Substitutions in a nanobody against a glycosyltransferase

Target glycosyltransferase: MKVSIVVPCFNEEKTVPLFFDEVEKFKGAHEFEYLFIDDGSKDGTLAAIKKLAAAYPYVRFVSFSRNFGKEAALYAGLQASTGDLVTVMDVDLQDPPELLPEMINR

Starting nanobody, numbered sequentially like the target: QVQLVESGGGLVQAGGSLRLACIASGRLNIINAMAWFRQAPGKEREFVAAISFISGSTYYGESVKGRFTISRDNAKNTVYLQMNRLKPEDTAVYFCAANVRLTIRLSSEEKYLFWGQGTQVTVSS

The predicted pose of the binder on its target:
Amino acid sequence: MKVSIVVPCFNEEKTVPLFFDEVEKFKGAHEFEYLFIDDGSKDGTLAAIKKLAAAYPYVRFVSFSRNFGKEAALYAGLQASTGDLVTVMDVDLQDPPELLPEMINR
Amino acid sequence: QVQLVESGGGLVQAGGSLRLACIASGRLNIINAMAWFRQAPGKEREFVAAISFISGSTYYGESVKGRFTISRDNAKNTVYLQMNRLKPEDTAVYFCAANVRLTIRLSSEEKYLFWGQGTQVTVSS
Repeated sequence: MKVSIVVPCFNEEKTVPLFFDEVEKFKGAHEFEYLFIDDGSKDGTLAAIKKLAAAYPYVRFVSFSRNFGKEAALYAGLQASTGDLVTVMDVDLQDPPELLPEMINR
Repeated sequence: QVQLVESGGGLVQAGGSLRLACIASGRLNIINAMAWFRQAPGKEREFVAAISFISGSTYYGESVKGRFTISRDNAKNTVYLQMNRLKPEDTAVYFCAANVRLTIRLSSEEKYLFWGQGTQVTVSS
């Protein structure tokens, strides 16, 4: 099963790689597609995303020229997604990533 | 991507009951939860109830707990709000909302991307 994970990002350069490392633990036998949406960040967020995309072919991204807000980022990510299941995760992991296997297995 | 259409609103006497329905259409597989919010004239939008599509758990605002019940149909495209023992203070436009984010914080309106147009509920004394 292919799972698309849409991740809106704005000025999250340190959290992007931590998010990826943490969520990858829940991959199991499923295929993940990460869609990071850089909402016009001013720090190294886009560079961190690009580093992941260069290392992992299933990491994709969209980058806006300026901040358009989380709603616009979510629409862009949902539109670009190709998975059998699609969900949105906040990059800061305020919500526990354990919710992901619960969504998949429900 | 997702459209939400509310129905079941209307005029009812205090102490009475109404059942609201919200029918979701479009890309349903992205929905992780649905909720009801309400807005009375001159007031901010208030959380009423939510149901998680992941766990089946239900959540209620304090002002409606024990009187309102949120539920989901077996076809999984319709969410209901059963409103019992209605009070004049329940008068508001009721909005259905859908959450696509992986979250447990379902009472926050910022978690909801898709919204219906609303249905008026008026409770007369």

All structures here are modelled, and every statement about binding is a prediction drawn from them rather than a measurement.

Trial 1. I30W, N32Y and I104R change the starting nanobody, the first parent. In CDR1, I30 packs on target L78 and V86, and N32 hydrogen-bonds to target T87; in CDR3, I104 touches target L99. Predicted binding is on par with the parent's, so the parent stays. Y32 adds packing and R104 forms a salt bridge with target E102, but binder R27 loses its hydrogen bonds, perhaps cancelling the gains.

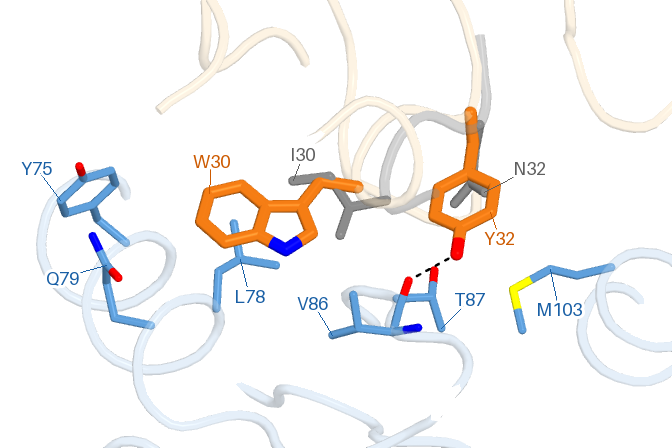
N32Y and I30W near target L78, V86, T87 and M103, with old side chains gray, new ones orange and target residues blue. Dashes in these pictures mark polar contacts in a single prediction; some don't hold up in repeat predictions, and the text doesn't count them.

Trial 2. F53Y replaces a CDR2 residue whose backbone bonds to target R106, and R105T a CDR3 residue bonded to target Q94. Predicted affinity stays about the same, and the parent is kept. Both new residues only graze the target, suggesting that neither original bond is essential.

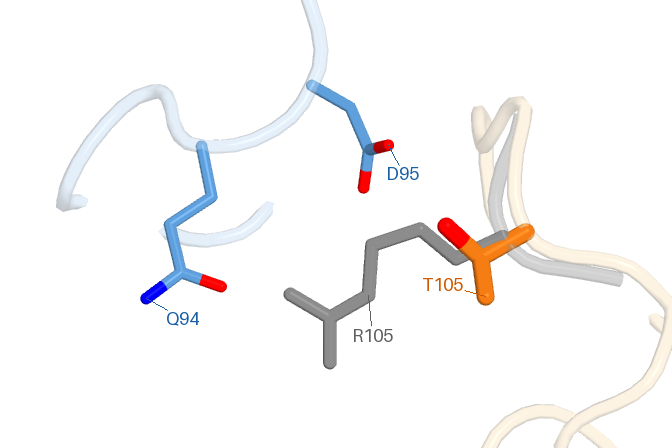
R105T beside target Q94 and D95.

Trial 3. F53W comes with R101Y in CDR3, where R101 packs on target V88 and pairs with D90 but lies near the positive K70. In silico, the pair should raise affinity, and it becomes the parent. W53 hardly reaches target R106, while Y101 packs on target K70, L74 and V88. Removing charge repulsion and covering nonpolar surface plausibly outweigh the lost salt bridge, though neither substitution is tested alone.

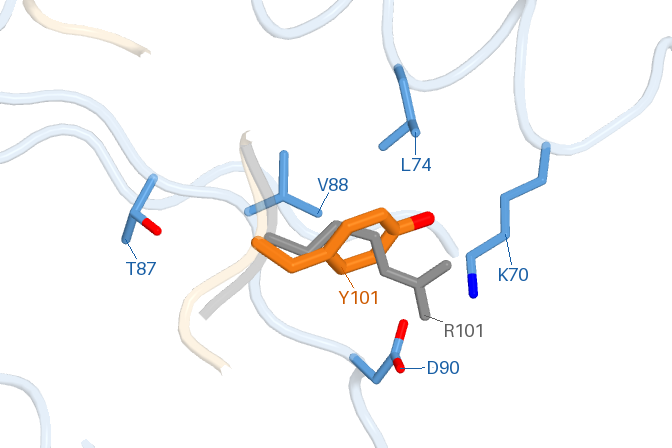
R101Y among target K70, L74, V88 and D90.

Trial 4. S55G changes a CDR2 residue with no lasting target contact, and T103S a CDR3 residue hydrogen-bonded to target D95. Modelled binding is better than the parent's, so both are carried forward. S103 keeps the bond and G55 makes no steady contact. Binder N32 gains a bond to the target V86 backbone, and W53 settles against target R106. The smaller residues may let the loops seat better.

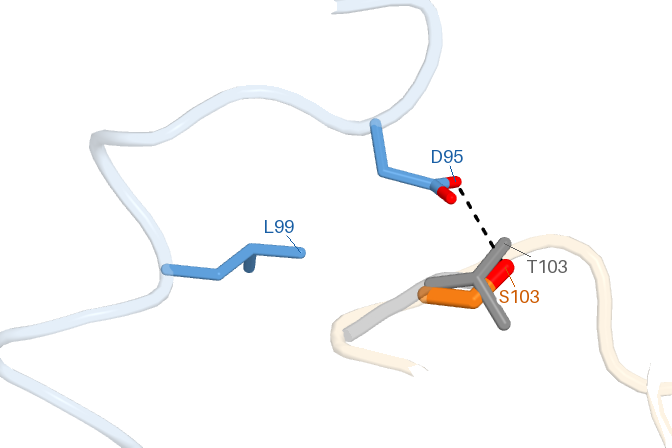
T103S beside target D95 and L99.

Trial 5. N32H replaces a residue now bonded to target T87, R106 and the V86 backbone, while F114I replaces a CDR3 ring lying on target Y75 and L78. Predicted affinity is essentially unchanged, and the parent stays. H32 keeps the V86 and R106 bonds and packs on target T87 and M103, while I114 loses steady contact. Either both changes matter little or they offset each other.

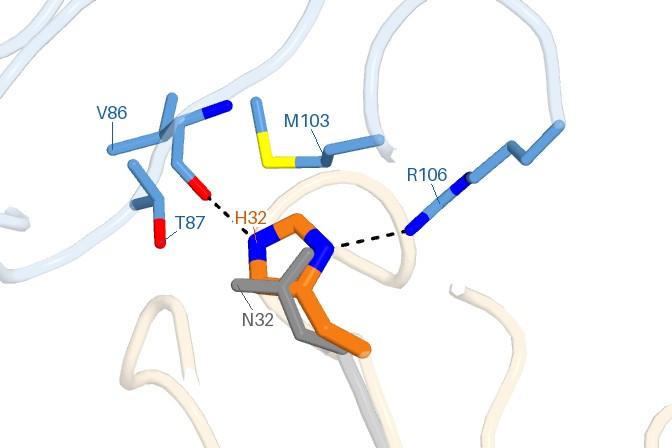
N32H among target V86, T87, M103 and R106.

Trial 6. V100M, Y101I and S103K all fall in CDR3. V100 pairs backbone to backbone with target V88, Y101 packs on target L74 and V88, and S103 bonds to target D95. In silico, these should sharply lower affinity, and they are dropped. No reliable bound arrangement emerges, so contacts cannot show which substitution is responsible.

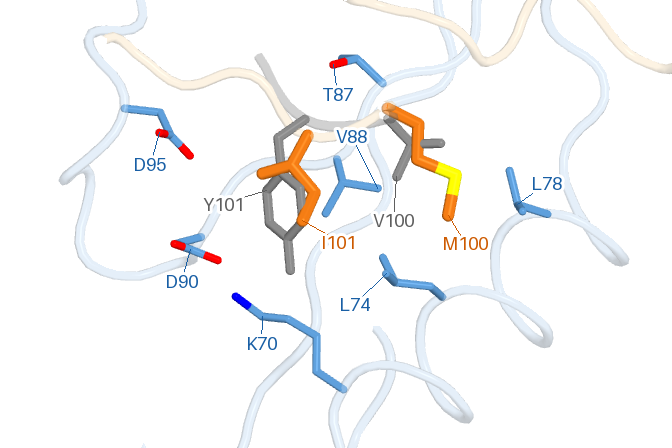
V100M and Y101I with target L74, L78, T87 and V88.

Trial 7. N29H changes a CDR1 residue bonded to the target backbone at G83, D84 and V86. L113R changes a CDR3 leucine packed on target E71, L74 and Y75. Predicted binding is far worse than the parent's. H29 only brushes the target, and R113 trades its packing for a salt bridge with target E71. That charge pair apparently cannot repay the lost hydrogen bonds and nonpolar contact.

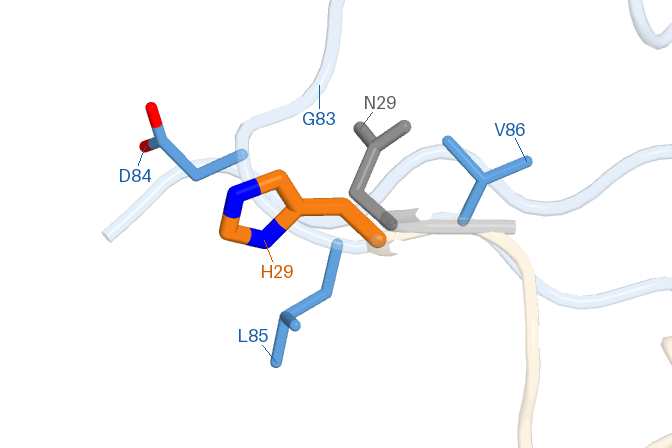
N29H beside target G83, D84, L85 and V86.

Trial 8. S103K replaces the serine bonded to target D95, and L113F the leucine on the target's E71, L74 and Y75 helix. Predicted affinity goes down. K103 bonds to D95 through its backbone, without a salt bridge, and F113 extends to target L78. Binder N32, V100 and I104 all lose contacts, so the added bulk may displace neighbors.

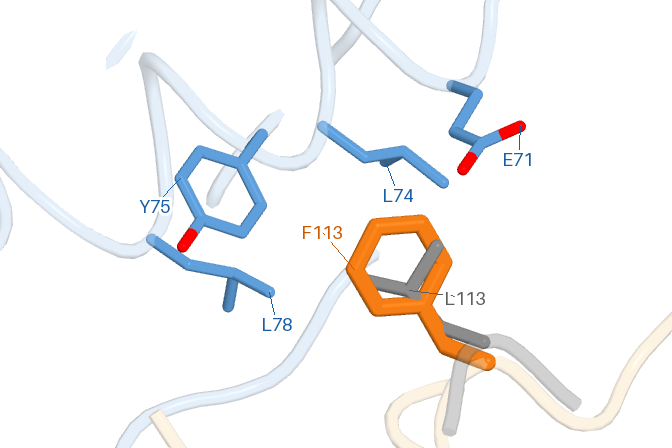
L113F against target E71, L74, Y75 and L78.

Trial 9. R27H removes a CDR1 arginine bonded to target S81 and the L78 backbone, and L113S shortens the leucine on the same helix. In silico, affinity should fall steeply. H27 has no stable contact, and S113 scarcely meets target L74 and Y75. Both side chains are probably too short, and serine is also polar for this patch.

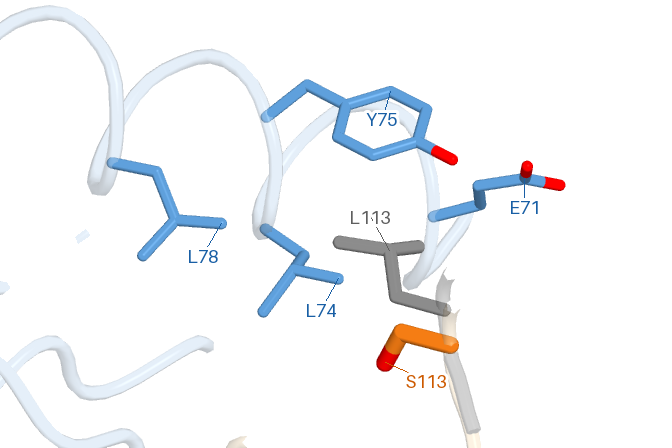
L113S near target E71, L74, Y75 and L78.

Trial 10. L102F and L113I replace two CDR3 leucines. L102 pairs with the target V88 backbone and packs on target T87, M89, L99, L100 and M103, while L113 covers target E71, L74 and Y75. Modelled binding is worse than the parent's. F102 keeps its contacts and adds target D95 and P96, but I113 holds only Y75. Isoleucine's branching near the backbone may fit the helix poorly, and the ring may crowd its site.

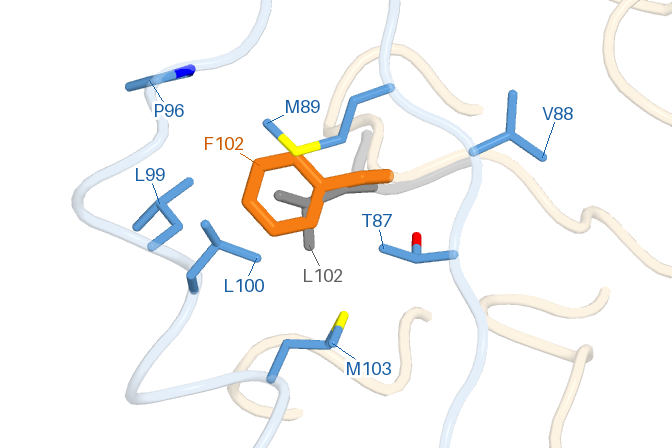
L102F among target M89, P96, L99, L100 and M103.

Trial 11. L102P replaces the leucine lodged between target strand and helix, and S103G the serine bonded to target D95. Predicted affinity drops. P102 touches only target D95 and L99, and G103 has no steady partner. Proline lacks a backbone NH, which likely explains the lost pairing with target V88.

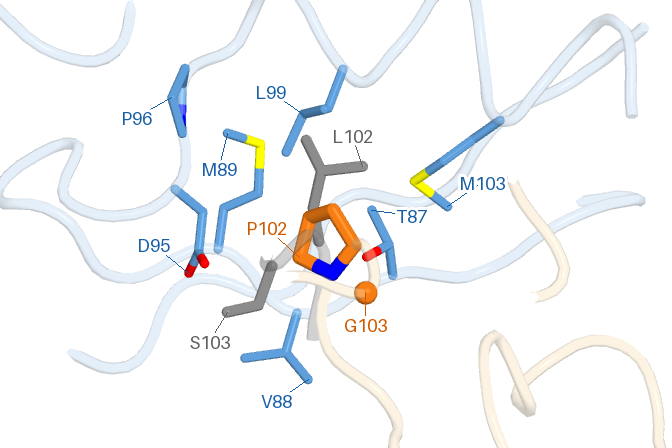
L102P and S103G near target V88, D95 and L99.

Trial 12. N32L, I54P and L102V span all three loops. N32 bonds to target V86, T87 and R106, I54 packs on target E102 and M103, and L102 reaches target M89 and L100. In silico, affinity should be much lower. L32 loses the hydrogen bonds, and P54 shifts to target R106. V102 keeps the backbone pairing but misses M89 and L100, presumably underfilling the site.

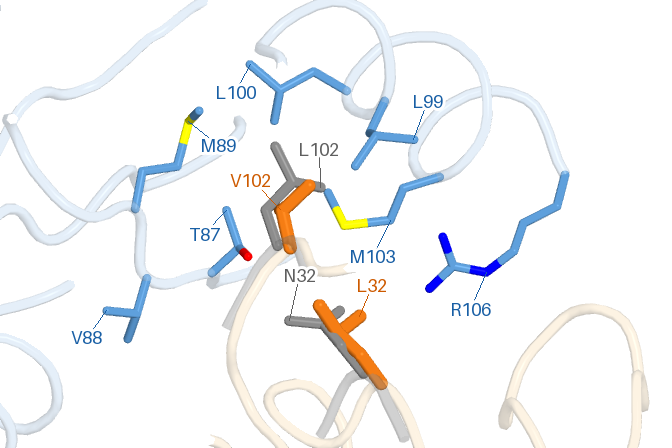
L102V and N32L among target T87, M89, L100 and M103.

Trial 13. N29S and I30L alter CDR1 residues that respectively bond to the target's G83, D84 and V86 backbone and pack on target L78 and V86. Y101R replaces the ring on target L74 and V88. Predicted binding is much worse than the parent's. L30 packs as before, but S29 loses the asparagine's bonds. R101 regains the salt bridge with target D90, along with the nearby positive K70, and leaves L74. The changes at 29 and 101 are the likelier causes.

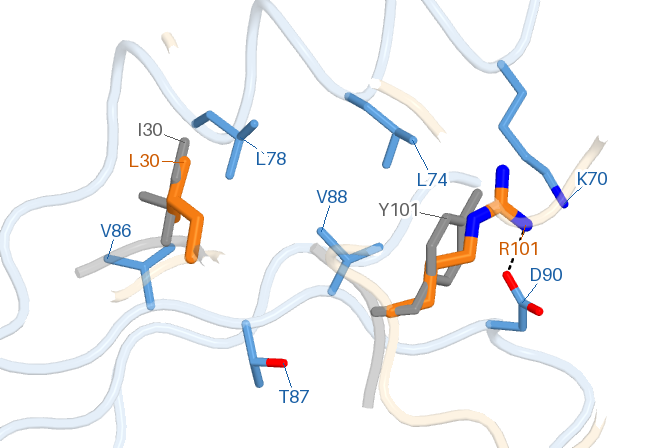
Y101R and I30L with target K70, L74, L78, V86 and D90.

Trial 14. I30Q replaces the isoleucine on target L78 and V86, N32H the asparagine bonded to target V86, T87 and R106, and G56D a CDR2 glycine without steady contact. Predicted affinity goes up, and this becomes the parent. Q30 retains L78, H32 combines hydrogen bonds with packing on target T87 and M103, and D56 stays unengaged. Histidine's polar ring may suit this mixed surface, but it brought no net gain in trial 5, so the credit remains shared.

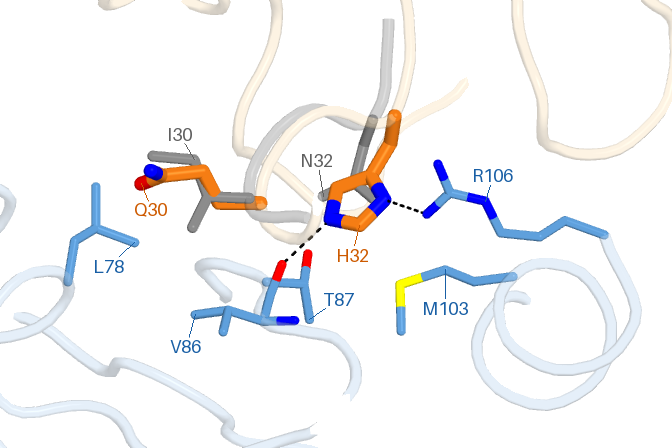
N32H and I30Q near target L78, V86, T87, M103 and R106.

Trial 15. Y101V replaces the ring on target K70, L74 and V88, and L102I the leucine paired with the V88 backbone. In silico, they should greatly lower affinity. V101 reaches only V88, and I102 keeps most packing but loses the pairing. Branching close to the backbone at both positions may distort this stretch.

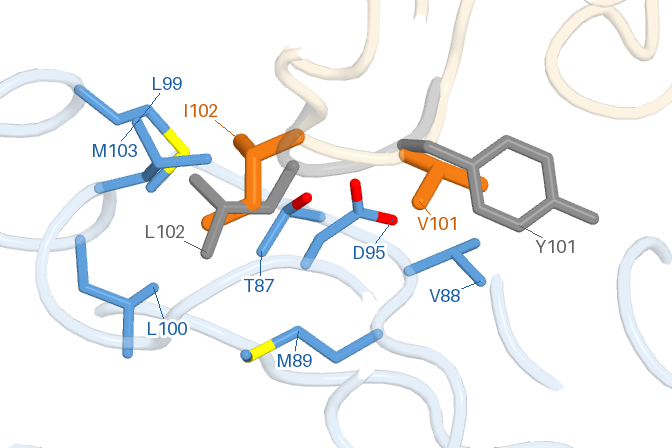
L102I and Y101V near target T87, V88, M89 and L99.

Trial 16. H32L changes the histidine at target V86, T87, M103 and R106; Y101E the ring on target K70, L74 and V88; and L113W the leuc, L113, on target E71, L74 and Y75. Predicted binding is far worse than the parent's. The model finds no dependable way to place this variant, so the cause is unresolved.

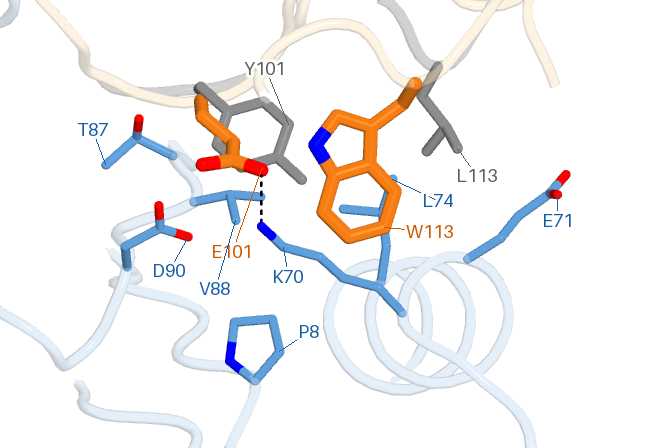
Y101E and L113W with target K70, E71, L74, V88 and D90.

The best design comes from trial 14 and carries I30Q, N32H, F53W, S55G, G56D, R101Y and T103S. It is predicted to bind far better than the start, with a confidently modelled interface.

Final nanobody: QVQLVESGGGLVQAGGSLRLACIASGRLNQIHAMAWFRQAPGKEREFVAAISWIGDSTYYGESVKGRFTISRDNAKNTVYLQMNRLKPEDTAVYFCAANVYLSIRLSSEEKYLFWGQGTQVTVSS

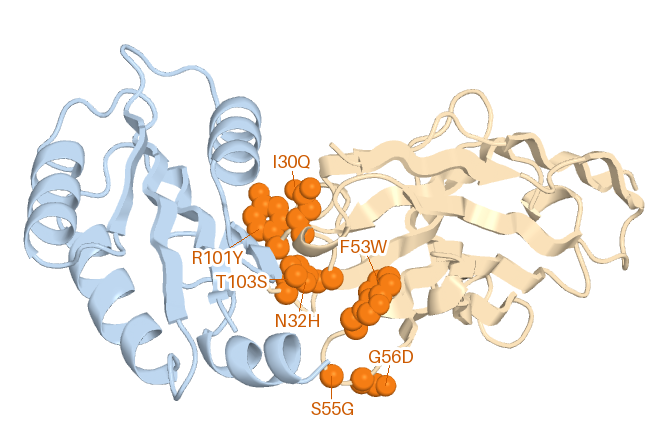
The final complex, with the target pale blue, the binder pale orange and side chains that differ from the start as orange spheres.

The predictions favor a CDR3 whose V100 and L102 pair with the target strand at V88. They favor leucine at binder 102, reaching target M89, L99, L100 and M103, and at binder 113, against target E71, L74 and Y75. Binder 101 does best as an uncharged aromatic over target L74 and V88, and 103 as a small hydrogen-bonding residue beside target D95. In CDR1, they favor R27 and N29 bonding to the target backbone, and a polar residue such as histidine at 32.

Because substitutions came in groups, these preferences are inferences. The predictions argue against resizing or reshaping either leucine, breaking the backbone pairing, and trading nonpolar packing for a salt bridge.